How does an antibody grip a surface made largely of loops, where prolines and aromatic rings lie among charged side chains? This site on peptide methionine sulfoxide reductase MsrB requires a binder to cover nonpolar patches without stranding the polar groups beside them.

The target sequence is: MSSDDLKRRLDPIQYAVTQEAATEPPFSGRYWNHVEPGKYRCVCCGVTLFDSSAKFDAGCGWPSYWEPVDAFCVERRTDTSHGMVRVEVRCHQCLAHLGHVFDDGPLPTGERYCINSAALDFNPDPS

The starting antibody Fv is: VH: QVQLVQSGAEVKKPGASVKVSCKGSGYTSTLPNIHWVRQAPGQRLEWIGEILIEIAQPYYNQKFKGRVTLTVDISASTAYMELSSLRSEDTAVYYCARIEWLSPGGGLEEVWGQGTLVTVSS VL: DVVMTQSPLSLPVTPGEPASISCRSSQSLGSSGGGKLLNWYLQKPGQSPQLLIYGVSNRYSGVPDRFSGSGSGTDFTLKISRVEAEDVGVYYCMQYTFGSATFGQGTKVEIK

The predicted pose of the binder on its target:
């Protein structure tokens, strides 16, 4: 899929986040306080990345998860930008930037996937 | 090396408008957010509004009720604040500040301009 | 509108001693239902404001570890464990959510 196709499909914040690794302002996205049961899919390619059962309130203004739906749906890579060492999280299928993972999360994993809402598209579970 | 340089001091009469510029350099992200804050003599800091540069979407403190307009010129790396229908109580130092969030839940960068004194007198 | 109230408004200090500034919000700033950040700024004489603490307790890059923030709900505190001469100025708390922000009245810290 070309960058022109993505610019036509994605709104400007979605494009900046997924294609340019930008970070949306806190509390600006659709999902920081979203609690409905369902699946969070990659906004670019539609693969399922996170389940609502792993979502928790980190108090920071972005959606947070202690794990993805499986280890192979995301790619983790070292990020040394901005004078920091962080672990970037990308969609494994299409390499869209999602956010970062930290080691200060809750049980069971101890990890906090802190994700831009603009990278996600929510699908509710069947009622 | 992010720097914000604001335009020089202005003296205006009541009823006029003023447009303050805030020029940046060394941007590190495509979603910087510019805030505008003022401080009247001896008073607290007062938030005027913010604008997301890449989408040019402004948000305003309702106190200013359509008297303020925030804009950007991305090619010039410059943000603008225009305040119309000036009153003597609009005399203040006007600041811009650039905020960039570095990751969800992982920190920010924040840089302030030097301030622009706007004096409104008859 | 969220109103931010600081106390004290004036705080004369002796260098080397601790200082504490209180900030109270008219609404809870907690994560549930609040969706707001609590930040602290210092404005030194003749200067632009500078960020000290964001999100209640996170020190901004380059801020000395003698500065700390704490609190929850409606009550927040900035502490300086040992005041230095360079710490004089006006301290502001600020609440922020996307599209809205409010500052407290300020607390003037000066050497007595």
């Amino acid at each position: 899929m070309s960058s022109d196709d993505l610019k036509r499909r994605l709104d400007p914040i979605q494009y900046a986040v997924t294609q340019e690794a930008a970070t949306e302002p806190p509390f600006s996205g659709r999902y920081w306080n979203h609690v409905e049961p369902g699946k969070y899919r990659c906004v670019c390619c539609g693969v399922t990345l996170f389940d609502s059962s792993a979502k928790f309130d980190a108090g920071c203004g972005w959606p947070s998860y202690w794990e993805p739906v499986d280890a192979f749906c995301v790619e983790r890579r070292t990020d040394t930008s901005h004078g920091m060492v962080r672990v970037e999280v990308r969609c494994h299928q299409c390499l869209a930037h999602l956010g970062h993972v930290f080691d200060d999360g809750p049980l069971p994993t101890g990890e906090r996937y802190c994700i831009n809402s603009a990278a996600l598209d929510f699908n509710p579970d069947p009622s | 090396q992010v720097q914000l340089v604001q335009s020089g001091a202005e003296v205006k009469k009541p009823g006029a408008s003023v447009k303050v510029s805030c020029k940046g350099s060394g941007y590190t992200s495509t979603l910087p957010n510019i805030h505008w804050v003022r401080q009247a003599p001896g008073q607290r800091l007062e938030w005027i509004g913010e604008i997301l540069i890449e989408i040019a979407q402004p948000y305003y403190n309702q106190k200013f009720k359509g008297r303020v307009t925030l804009t950007v010129d991305i090619s010039a790396s410059t943000a603008y604040m225009e305040l119309s229908s000036l009153r003597s109580e609009d005399t203040a130092v006007y600041y811009c500040a650039r905020i960039e969030w570095l990751s969800p839940g992982g920190g920010l960068e924040e840089v302030w301009g030097q301030g622009t004194l706007v004096t409104v007198s008859s | 509108d969220v109103v931010m109230t600081q106390s004290p408004l004036s705080l004369p200090v002796t260098p080397g001693e601790p200082a504490s500034i209180s900030c109270r919000s008219s609404q809870s700033l907690g994560s549930s239902g609040g969706g707001k950040l609590l930040n602290w700024y210092l404005q030194k004489p003749g200067q632009s404001p500078q960020l000290l603490i964001y999100g209640v307790s996170n020190r901004y890059s380059g801020v000395p570890d003698r500065f700390s923030g704490s609190g929850s709900g409606t009550d927040f505190t900035l502490k300086i464990s040992r005041v230095e001469a360079e710490d004089v100025g006006v301290y502001y708390c600020m609440q922020y959510t996307f599209g809205s922000a409010t500052f407290g009245q300020g607390t003037k810290v000066e050497i007595k």

Residues are numbered sequentially along each chain, not by an antibody scheme. All structures and binding outcomes here are computed, not measured. Each mutant is compared with the template, the best design so far.

## Heavy-chain S103D

Should you expect S103D to boost binding? No, expect a steep decline. Serine in this CDR-H3 position rests against target H100. The mutant cannot be placed reliably on the target, so contacts offer no explanation, and serine stays.

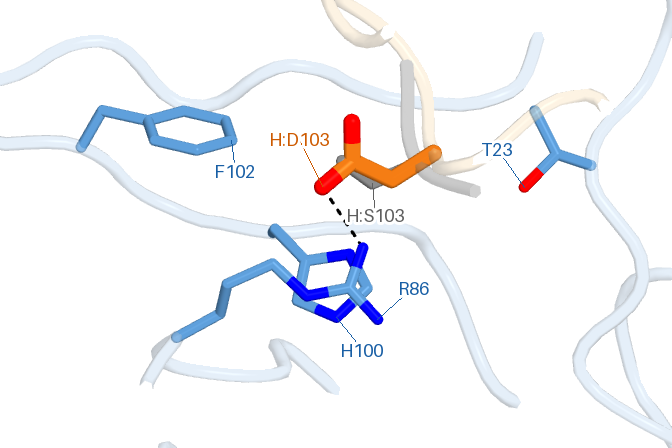
Heavy-chain S103D near target T23, R86, H100 and F102, with the old side chain gray, the new one orange and target residues blue. In every panel, a dashed line is a polar contact in that particular model; a bond that most other predictions lack is treated as absent in the text.

## Heavy-chain G105A

Should G105A go into affinity maturation? No, it is predicted to undermine binding severely. The glycine grazes target C60, W62, F102, R112 and C114. Even a methyl group may be too much here, though the mutant yields no trustworthy structure to confirm this.

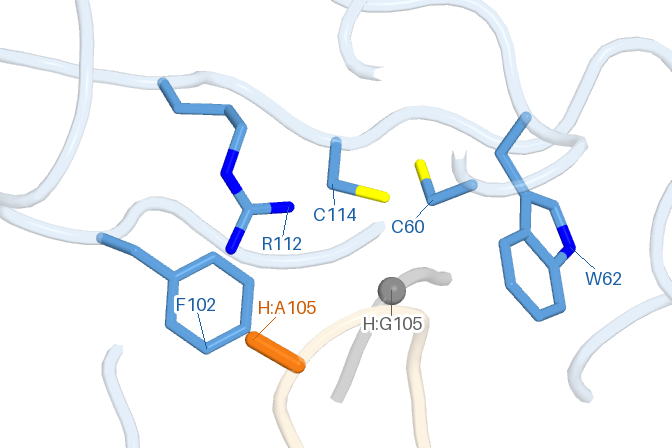
Heavy-chain G105A among target C60, W62, F102, R112 and C114.

## Light-chain G35Y and K36H

Would G35Y and K36H together impair recognition? No, predicted recognition stays about steady. Tyrosine lies against target W32, which glycine only brushed, while histidine, like lysine, hardly reaches target F27. The added aromatic contact brings no clear gain, and neither swap is kept.

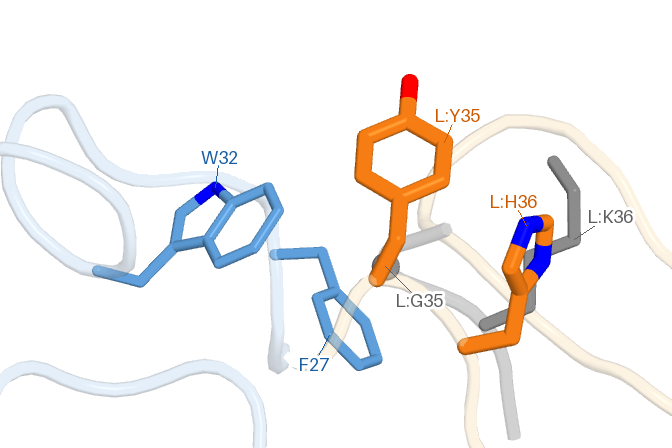
Light-chain G35Y and K36H beside target F27 and W32.

## Light-chain S32Y

Is S32Y likely to strengthen binding? No, expect little change. Serine just reaches target D57, whereas tyrosine meets target N33, V35 and D57 and forms hydrogen bonds with F56 and D57. These may merely replace bonds to water, and the template is unchanged.

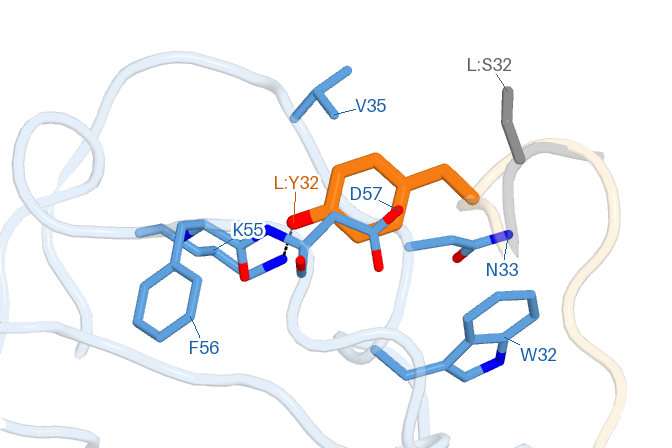
Light-chain S32Y with target N33, V35, F56 and D57.

## Heavy-chain L31A

Does L31A belong in a maturation round? No, it weakens predicted binding. This CDR-H1 leucine covers target A16 and A22, while alanine scarcely reaches A22. Such small nonpolar residues probably need a longer partner, so leucine stays.

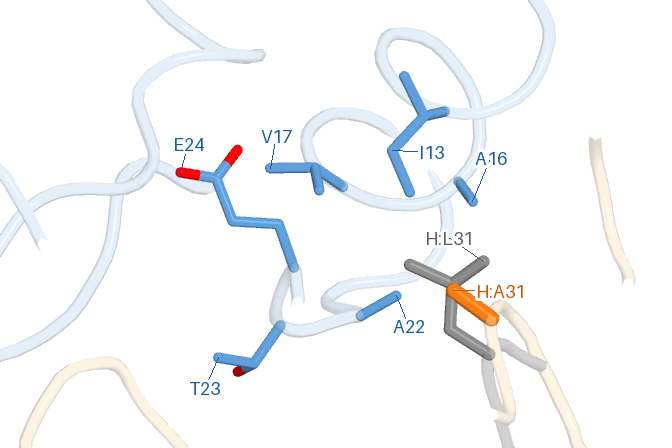
Heavy-chain L31A facing target I13, A16, A22 and T23.

## Heavy-chain S103M

Is it true that S103M would impair recognition? Yes, predicted recognition suffers. Methionine extends beyond serine's partner, target H100, to M84, R86 and F102, but heavy-chain P104 loses target I115 and N116. The extra bulk may unseat that proline, and the swap is dropped.

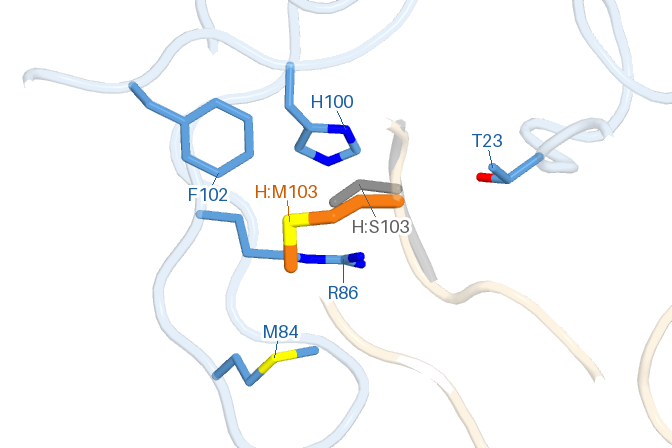
Heavy-chain S103M with target M84, R86, H100 and F102.

## Heavy-chain N33L

Should you expect tighter binding from N33L? Yes, a boost is predicted. Asparagine has no lasting target contact, but leucine settles against target P25, as heavy-chain W101 now does too. Nonpolar side chains plausibly suit the proline ring better than an amide, and this mutant becomes the template.

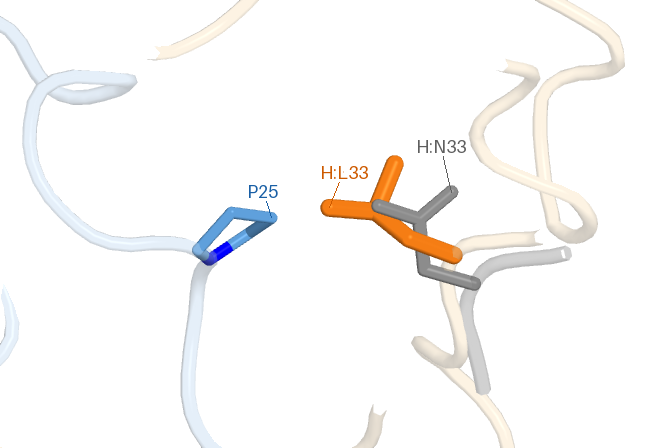
Heavy-chain N33L beside target P25.

## Heavy-chain S103D with L33 present

Should S103D be taken into maturation on this template? No, it lowers predicted binding. Aspartate keeps serine's contact with target H100 and adds a salt bridge to target R86. In this setting, the bridge may not repay the cost of stripping water from the charge.

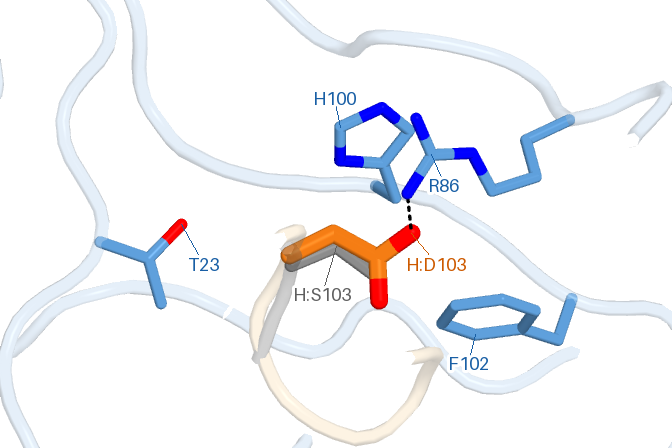
Heavy-chain S103D with target T23, R86, H100 and F102.

## Light-chain G35Y

Would G35Y alone harm recognition? Yes, predicted recognition declines, so glycine stays. Glycine skims target F27 and W32, while tyrosine now finds no stable partner. Both the template and light-chain residue 36 differ from the earlier paired mutant, so the cause of the difference is unclear.

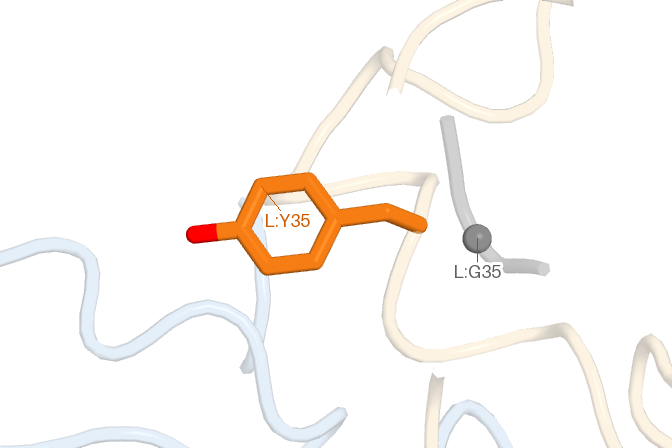
Light-chain G35Y, with the old binder overlaid on the new pose and no target residue near enough to draw.

## Heavy-chain G105E

Can you expect G105E to improve binding? No, expect a large decline. Where glycine made only glancing contacts, glutamate forms a salt bridge with target R112 but approaches the negative target D104. Heavy-chain W101 and P104 lose target T23, and heavy-chain S103 loses target H100. Taken with the alanine mutant, this suggests that the loop needs glycine's small size or backbone freedom, and glycine remains.

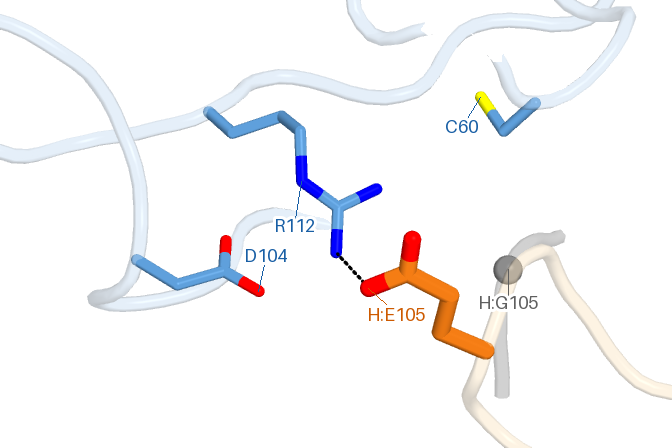
Heavy-chain G105E near target C60, D104 and R112, with the old binder overlaid on the new pose.

## Heavy-chain G107N and light-chain K36A

Should G107N and K36A enter maturation together? Yes, the pair boosts predicted binding and joins the template. Asparagine reaches target M84 where glycine had no steady partner, and the heavy-chain G105 backbone gains a hydrogen bond to target R112. Alanine, like lysine, only brushes target F27. Neither swap is tested alone, so neither can take the credit.

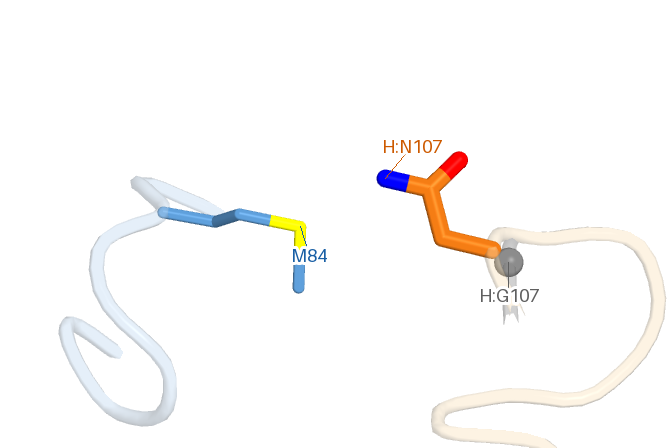
Heavy-chain G107N beside target M84.

## Heavy-chain E54I

Would E54I impair recognition? No, predicted recognition improves, and the swap is kept. This CDR-H2 glutamate has no consistent contact, whereas isoleucine leans on P12 in a target helix. Heavy-chain L31 also gains target T23. Covering a proline with a nonpolar side chain again seems to help.

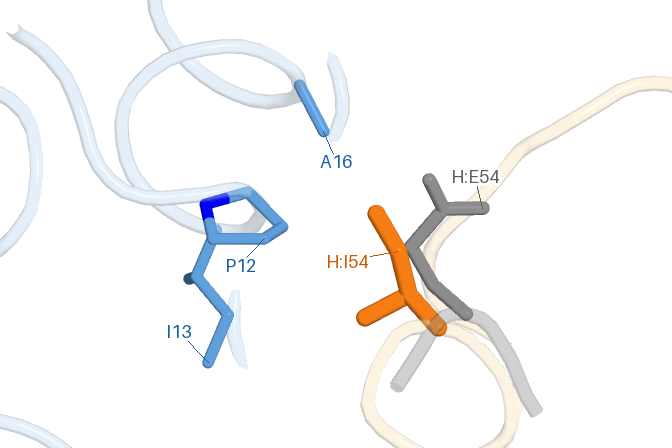
Heavy-chain E54I facing target P12, I13 and A16.

## Heavy-chain T30F

Should you expect a binding boost from T30F? No, expect about the same. Threonine hydrogen-bonds to target E20, while phenylalanine only skirts E20 and A22. That bond apparently contributes little, and the template keeps threonine.

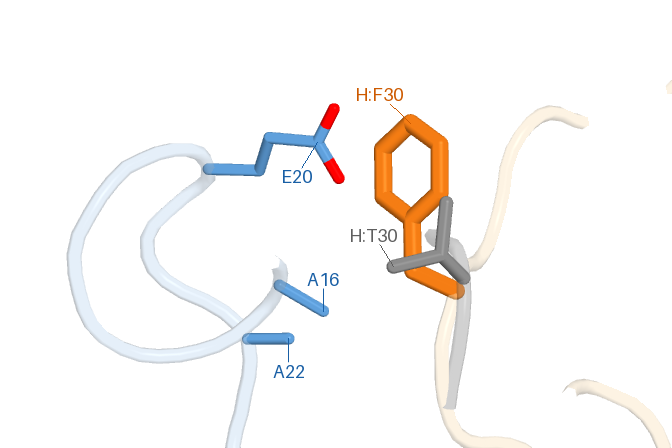
Heavy-chain T30F near target A16, E20 and A22.

## Heavy-chain S103D with I54 and N107 present

Does S103D merit a place in maturation here? Yes, it raises predicted binding and is kept. Aspartate retains serine's contact with target H100 and its backbone hydrogen bond to target T23, and adds the salt bridge to target R86. Meanwhile, heavy-chain P104 loses target N116, and heavy-chain G105 loses its bond to target R112.

The same bridge appeared in a losing mutant, so it cannot be the whole explanation. The intervening swaps may seat the loop more favorably for aspartate, as the bond to T23, absent on that earlier template, suggests.

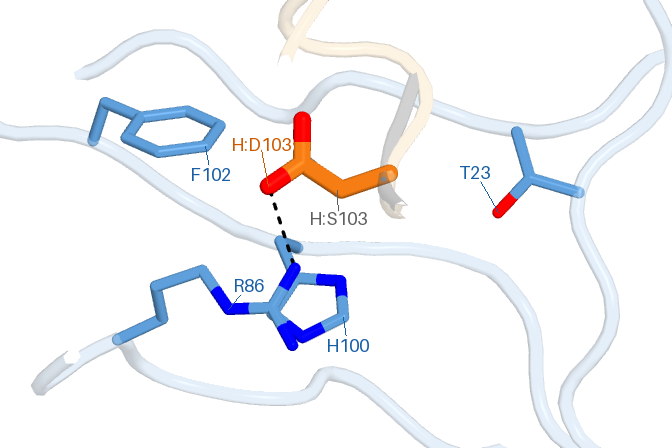
Heavy-chain S103D among target T23, R86, H100 and F102.

## What the target asks of a binder

The best design of the series carries heavy-chain N33L, E54I, S103D and G107N with light-chain K36A. It is predicted to bind far better than the start, through a confidently modelled interface.

Its sequence is: VH: QVQLVQSGAEVKKPGASVKVSCKGSGYTSTLPLIHWVRQAPGQRLEWIGEILIIIAQPYYNQKFKGRVTLTVDISASTAYMELSSLRSEDTAVYYCARIEWLDPGGNLEEVWGQGTLVTVSS VL: DVVMTQSPLSLPVTPGEPASISCRSSQSLGSSGGGALLNWYLQKPGQSPQLLIYGVSNRYSGVPDRFSGSGSGTDFTLKISRVEAEDVGVYYCMQYTFGSATFGQGTKVEIK

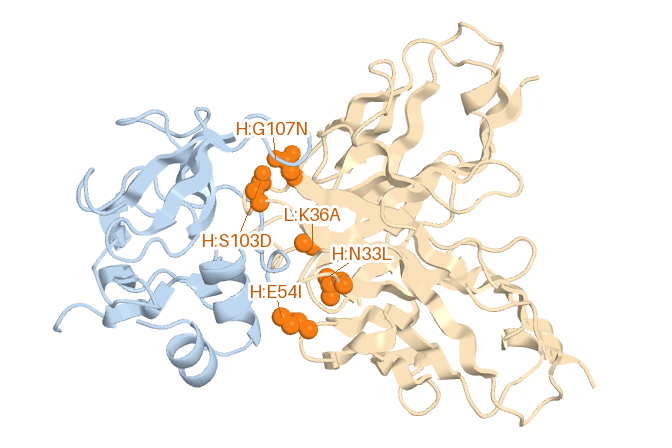
The final complex, with the target pale blue, the binder pale orange and side chains that differ from the start as orange spheres.

The predictions favor an interface centered on CDR-H3, with heavy-chain W101 and P104 against target T23 and W62, and heavy-chain L102 against target H82 and M84. Around this core they favor branched nonpolar side chains: heavy-chain L31 on target A16 and A22, heavy-chain L33 on target P25, and heavy-chain I54 and I55 on target P12. Light-chain L37, Y96 and F98 cover the target loop from P25 to S28.

Heavy-chain N107 and light-chain A36 are supported only as a pair, and aspartate opposite target R86 only with the other retained swaps present. The predictions argue against shortening heavy-chain L31, placing methionine at heavy-chain 103 or giving heavy-chain G105 a side chain. Tyrosine at light-chain 32 or 35 brings no predicted gain, even where it adds contacts.